The surface we are looking at is mostly helical, a patch of exposed leucines bordered by aspartates and glutamates. It belongs to an acyl carrier protein from Coriobacteriaceae, and a 71-residue minibinder covers it with its first two helices.

Here is the target: MERTEMLEKVAEVAADVLGINQDDITEATTFDDLDADSLDRLQLVTAFEDEFDIEIPEDRLLAISSVGDALDAIEAAQEA

And here is the starting binder: SNNSPSSRDRRRDERLVKKFVRVMVLLIEKAKDSGNPEIIEEIKKFFDRFAKRFPHLLPRAIRLLKKKLSQ

Modelled complex:
Amino acid sequence: MERTEMLEKVAEVAADVLGINQDDITEATTFDDLDADSLDRLQLVTAFEDEFDIEIPEDRLLAISSVGDALDAIEAAQEA
Amino acid sequence: SNNSPSSRDRRRDERLVKKFVRVMVLLIEKAKDSGNPEIIEEIKKFFDRFAKRFPHLLPRAIRLLKKKLSQ
Repeated sequence: MERTEMLEKVAEVAADVLGINQDDITEATTFDDLDADSLDRLQLVTAFEDEFDIEIPEDRLLAISSVGDALDAIEAAQEA
Repeated sequence: SNNSPSSRDRRRDERLVKKFVRVMVLLIEKAKDSGNPEIIEEIKKFFDRFAKRFPHLLPRAIRLLKKKLSQ
């Protein structure tokens, strides 16, 4: 999957989980910018795992701070 | 059918409980290794937020957490 296509899907999922508009989400957007607390991030990662049919290890989950970090985690999980 | 709304809710709930417990175990291990009080506060906040948002999952999460920590 192309990274641009992945970003669009991640933004859509994030918007749905957080109840926000997906239009301004970029790779540089942090989850702090989106007011996502630790539980919101757990819910986000769970949603990404379901969307992409992957498993993201919990130690990598804790390292996710930005949308770009989430894309990196998804790519790594798809390649495994 | 297997994909009824209640069936999908159950699968989502199981994934959420499993991931929550795995993160809790990892954070507890990190706190034990470092002795960093900030990690302990992170654990407390994470647990309290889960309990507040998903009170119906909490008994299952606690049972699984106790099992993992006793191994």

Every structure and every change in binding that follows is computed, with nothing measured at the bench. Mutations are always in the binder, and we compare each variant with the working design, meaning the best one so far.

We begin with K30E, R49F and R53V, which one would expect to bind far more weakly than the starting design. The binder's K30 has no steady contact, but on its second helix R49 and R53 form salt bridges with the target's D37 and D40, respectively, and both lie against target L39. Losing those charges is a plausible cause, although the variant cannot be placed reliably enough to inspect new contacts.

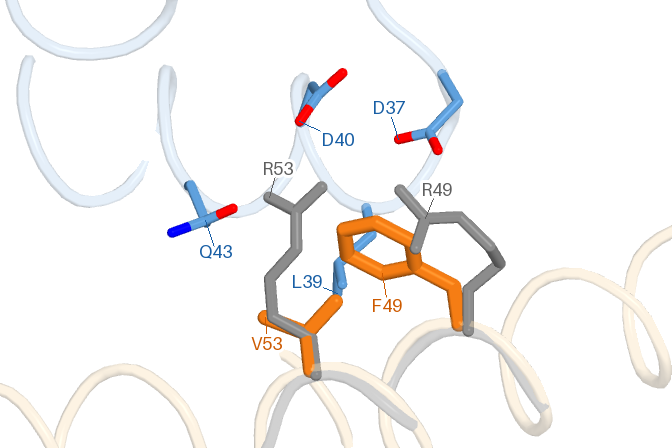
R49F and R53V are overlaid on the earlier pose near target D37, L39, D40 and Q43, with old side chains gray, new ones orange and target residues blue. These views use one predicted model apiece and draw its polar contacts as dashes; the text follows the consensus of the predictions, so the two can differ.

Once L27Y and F46S are introduced, the binder is predicted to become much weaker. Its L27 only grazes target L62, whereas its F46 rests on target S38, L39 and L42. No convincing complex emerges, perhaps because serine is too small and polar to cover those leucines.

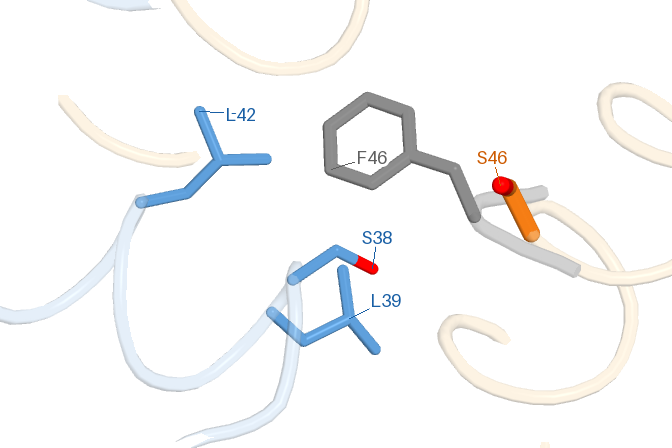
F46S is shown beside target S38, L39 and L42.

If F46N with F54E is tested, it should come out far behind the working design. Again a polar residue replaces the ring at binder position 46, while the loop residue F54, which lay against target Q43, becomes an acid near an acidic surface. Either could explain why the binding geometry is now uncertain.

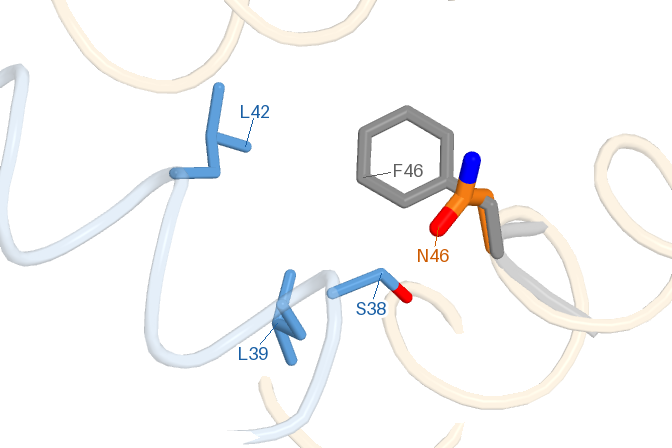
F46N is overlaid on the earlier pose, facing target S38, L39 and L42.

If we introduce F50H and R53T, what we see in the prediction is much looser binding, with no dependable placement. Both original side chains touch target L39, and R53 adds a hydrogen bond to target Q43 alongside its salt bridge. Histidine is more polar than phenylalanine, and threonine probably lacks the reach to stand in for arginine.

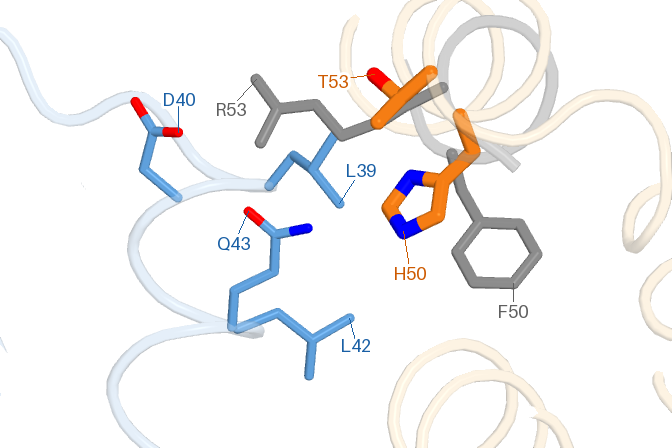
R53T and F50H appear with target L39, D40, L42 and Q43.

For the F50N and R53Q variant, binding probably deteriorates sharply. Glutamine can still make hydrogen bonds, yet the binder finds no clear seat. That suggests a need for the charge facing target D40, the hydrophobic cover over target L39, or both.

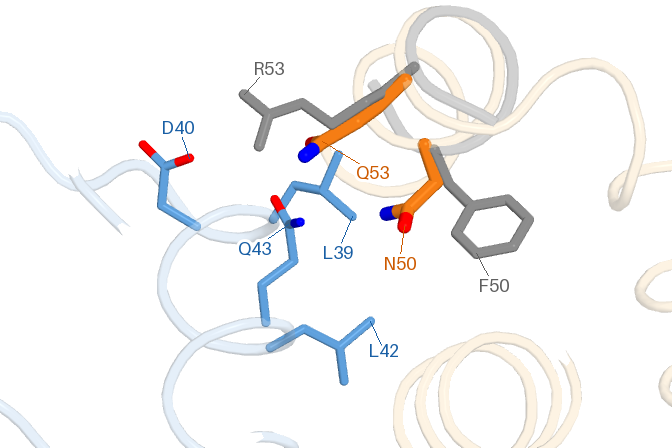
R53Q and F50N are superimposed on the earlier pose by target L39, D40, L42 and Q43.

Next come L16K and F46Y, and the computed verdict is strongly destabilizing for binding. The binder's L16 and F46 both lean on target L42, so we are bringing a charge and a hydroxyl toward a greasy side chain. Without a trustworthy complex, we cannot say which matters more.

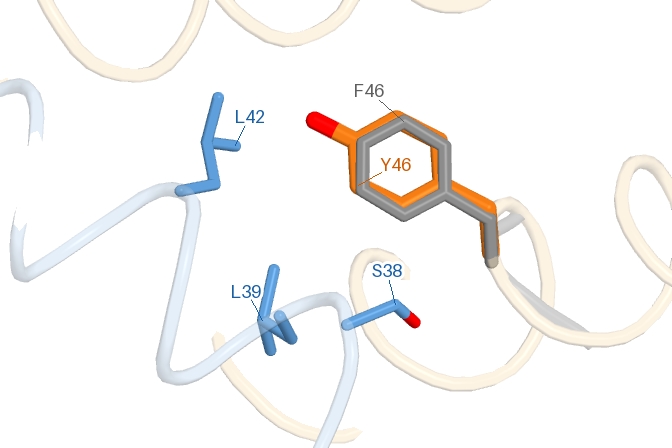
F46Y is set on the earlier pose beside target S38, L39 and L42.

One would expect the variant with K19S, R22V and F54L to bind more weakly than the working design. On the binder's first helix, K19 lies across target L42 and L61, pairs with target E49 and donates a hydrogen bond to the backbone of target I56. Serine keeps only the L42 contact, a likely source of the loss. The new V22 still meets target E58, while L54 merely brushes target L39 and Q43. Elsewhere, binder K18 gains a salt bridge to target E58, but binder R15 loses its bridge to target D50.

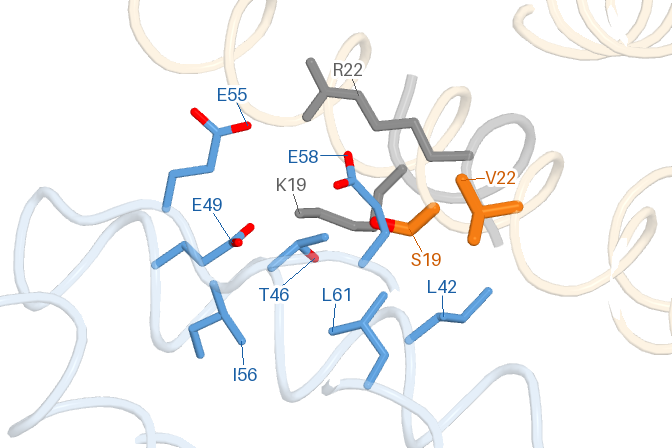
K19S and R22V are shown among target L42, T46, E49, E55, I56, E58 and L61.

Once F20I and R49W go in, the modelled binder becomes far weaker and has no well-defined position. Originally F20 sits against target L42 and R49 pairs with target D37. A branched isoleucine may fit the first site poorly, or a bulky tryptophan may crowd the second.

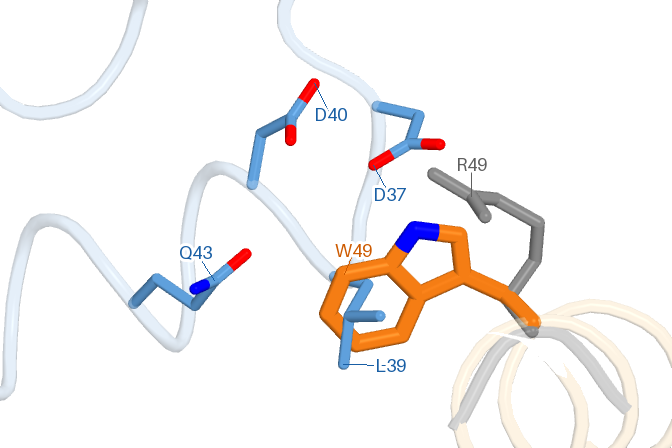
R49W is overlaid on the earlier pose near target D37, L39, D40 and Q43.

Put K19L, F20H and L26Y to the test, and they should finish behind the working design. Leucine at binder position 19 touches target L42, V45 and T46 but cannot make lysine's polar bonds, and binder R22 takes those over. H20 hardly reaches target L42, while Y26 keeps the neighbours leucine had. The binder's second helix also gives up contacts, including the salt bridge to target D37, so the cost may be spread across the interface.

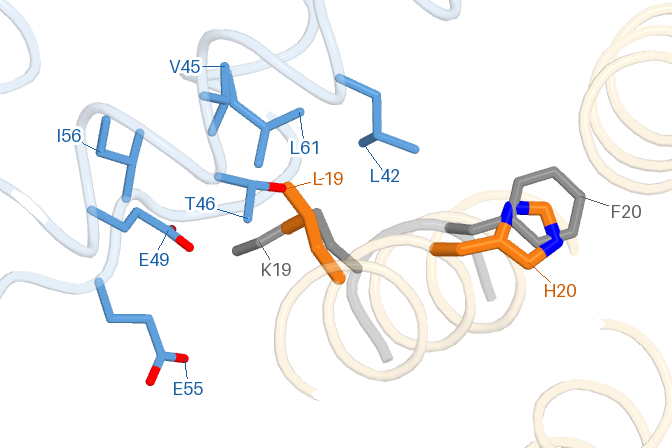
K19L and F20H appear with target L42, V45, T46, E49, E55, I56 and L61.

If we introduce R15Q and F46I, we can expect looser binding. The binder's R15 rests on target T46 and pairs with target D50; glutamine loses the pairing and only skims T46. Isoleucine at binder position 46 keeps target S38 but lets go of L39 and L42. Both losses could contribute.

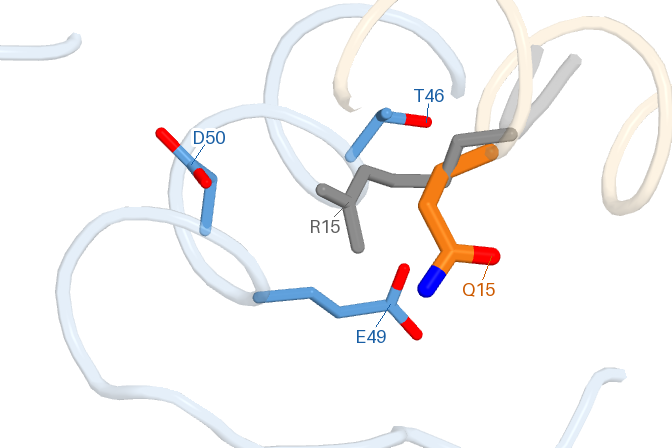
R15Q is shown with target T46, E49 and D50.

For the R12K and L26F variant, binding probably improves. Binder position 12 has no steady contact before or after. F26 meets the same target residues as leucine did, E58, D59 and L62, and its broader ring may cover them more fully. On the second helix, binder R49 gains a hydrogen bond to target S38, and binder R53 a salt bridge to target D37. We carry both mutations forward in the working design.

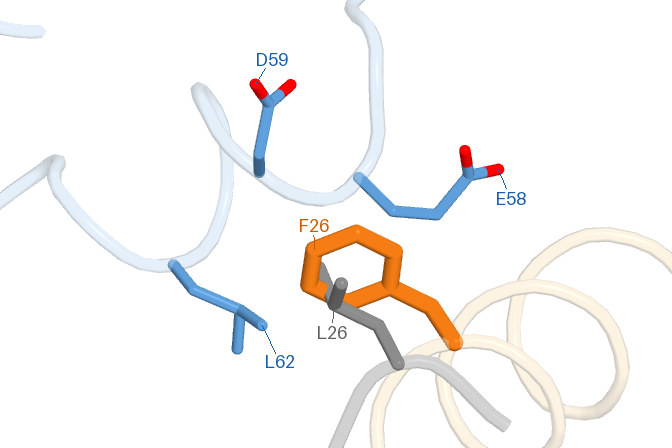
L26F faces target E58, D59 and L62.

For L16I, V23R and F54N, the prediction reads as heavily destabilizing for binding. In the working design, L16 touches target L42 and Q43, V23 touches target E58, and F54 touches target L39 and Q43. An arginine may be too large for valine's place, even with an acid nearby, but there is no reliable complex to confirm that.

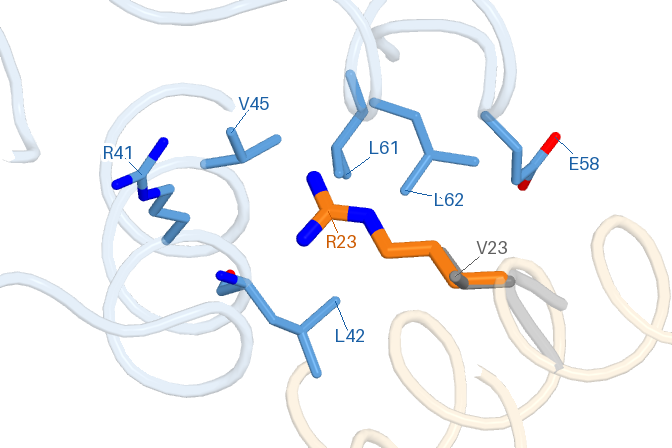
V23R is laid over the earlier pose among target R41, L42, V45, E58, L61 and L62.

One would expect R49F with F54L to hold the target more weakly than the working design does. Phenylalanine at binder position 49 still lies against target D37 and L39, but the salt bridge and the hydrogen bond to target S38 are gone. Binder L54 keeps target L39 and loses Q43. Nonpolar contact alone seems a poor match for this polar rim.

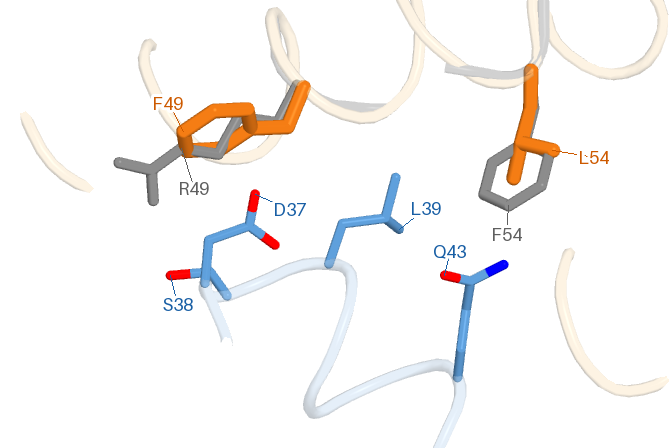
R49F and F54L are shown by target D37, S38, L39 and Q43.

Once F46Y and R49H are introduced, the binder is predicted to be about as tight as before, and we keep the working design. Y46 holds target S38 and L39 without L42, and H49 retains only target L39. So the salt bridge from binder position 49 looks dispensable. Tyrosine is tolerated here too, which casts suspicion on L16K in the earlier pairing, though the background differs.

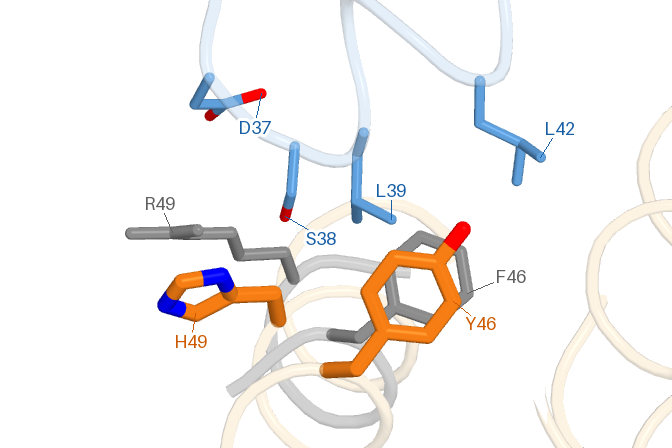
F46Y and R49H appear beside target D37, S38, L39 and L42.

If L27Q, R49Q and F54H are tested, they should come out ahead of the working design. Q27 keeps leucine's contact with target L62. Q49 gives up arginine's polar bonds but hydrogen-bonds to the backbone of target L39, while still resting against that residue. Backbone groups near the start of a helix often lack partners, so a neutral amide may suit this spot. H54 only grazes target L39 and Q43, binder F50 leaves L39, and binder R53 loses its hydrogen bond to Q43. We cannot divide the credit, and all three mutations go forward.

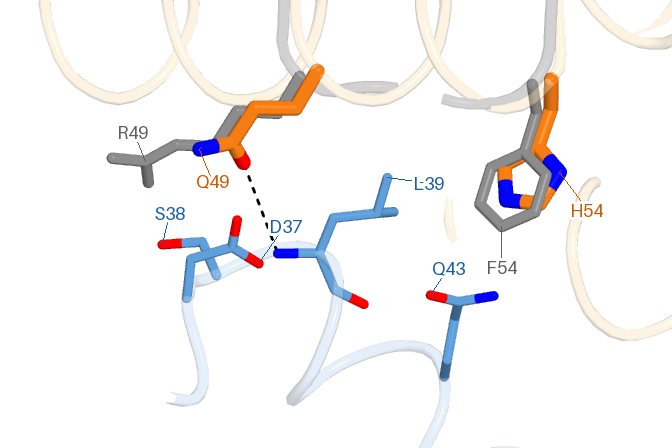
R49Q and F54H are shown with target D37, S38, L39 and Q43.

If we introduce S34T and L46 in place of phenylalanine, that is, F46L, what we see is tighter predicted binding. Binder position 34 makes no steady contact either way. L46 stays on target S38 and L39 and no longer reaches L42. Leucine preserves the hydrophobic character, but the contacts do not explain the gain. Both mutations join the working design.

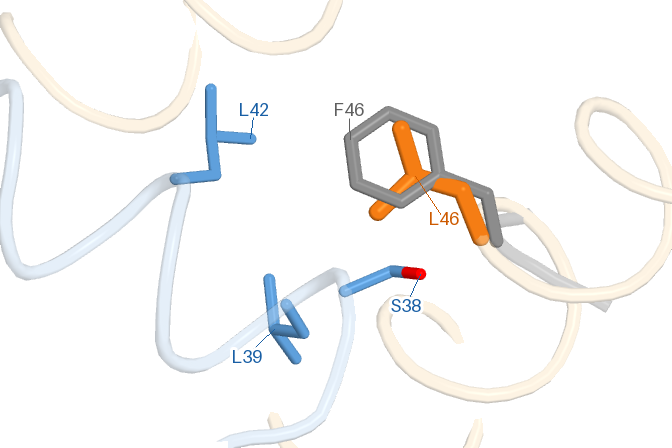
F46L is shown facing target S38, L39 and L42.

For the S4N and L64A variant, binding probably stays much the same. One site is in a loop near the binder's N terminus and the other in its third helix, and neither engages the target before or after. We leave these mutations out.

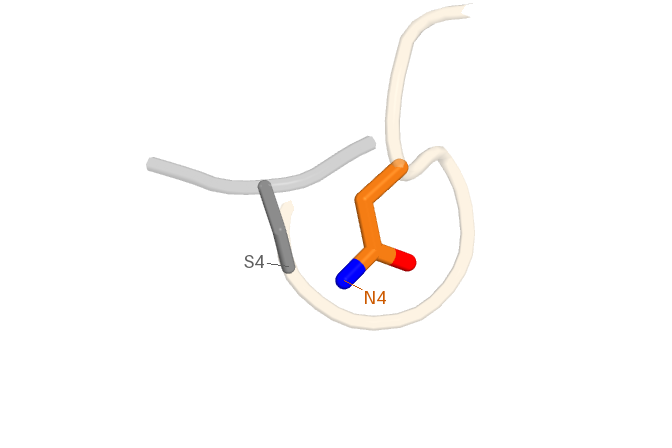
S4N is shown with the old binder laid onto the new pose and no target residue close enough to draw.

Now take K18E with R53D, where the computed verdict is severely destabilizing for binding. The binder's K18 has no steady partner, but its R53 bridges target D37 and D40 and lies on L39. Aspartate would presumably repel those acids, and both mutations make the binder less positive. No credible complex is found.

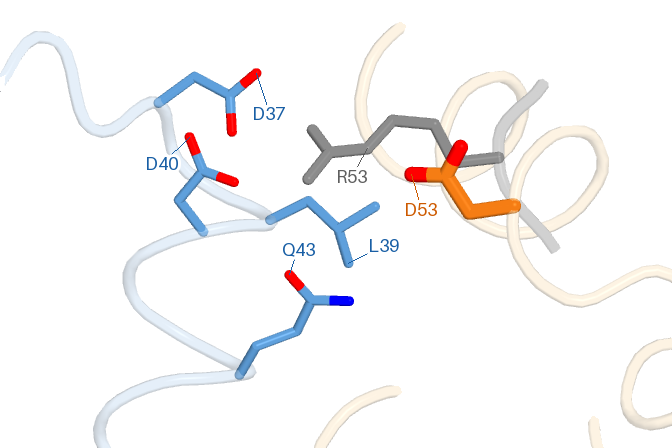
R53D appears with target D37, L39, D40 and Q43.

One would expect the variant with S7P, D9Q and E38K to bind about as tightly as the working design. These positions, on the binder's first and second helices, have no lasting target contact in either form, and the mutations are not kept.

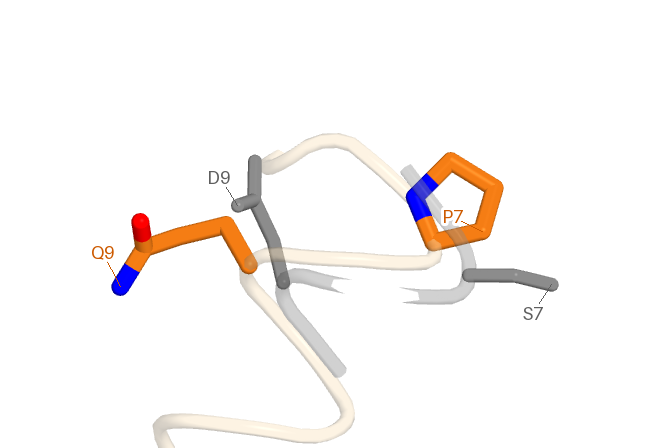
S7P and D9Q are shown, with no target residue near enough to draw.

The best design overall therefore carries R12K, L26F, L27Q, S34T, F46L, R49Q and F54H. It is predicted to bind far better than the start, with a confidently modelled interface.

Its sequence is: SNNSPSSRDRRKDERLVKKFVRVMVFQIEKAKDTGNPEIIEEIKKLFDQFAKRHPHLLPRAIRLLKKKLSQ

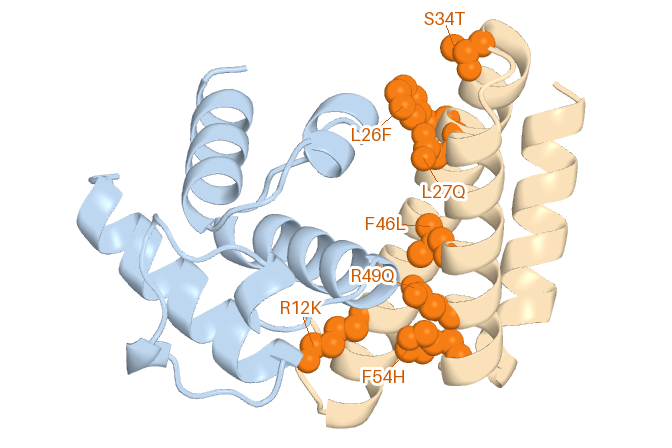
The final complex has the target in pale blue and the binder in pale orange, with side chains that differ from the start as orange spheres.

So what does this target want? The predictions favor positive side chains facing its acids: binder R53 at target D37 and D40, binder K19 at target E49 and E58 and the I56 backbone, binder R15 at target D50, and binder R22 at target E55 and E58. Every variant that replaces R53 fares far worse, although each also carries another mutation.

Between those charges, the predictions favor hydrophobic cover for the target's leucines, with binder L16 and F20 on L42, binder V23 on L61, binder F26 on L62, and binder L46 on L39. At the rim they favor a combination that includes glutamine at binder positions 27 and 49, the latter bonding to the target's backbone.

They argue against small polar residues at binder position 46, polar replacements for its F50, large hydrophobic rings at 49, charges at 16 or 23, and giving up its K19 or R53. Because the mutations always come in groups, each of these preferences remains an inference.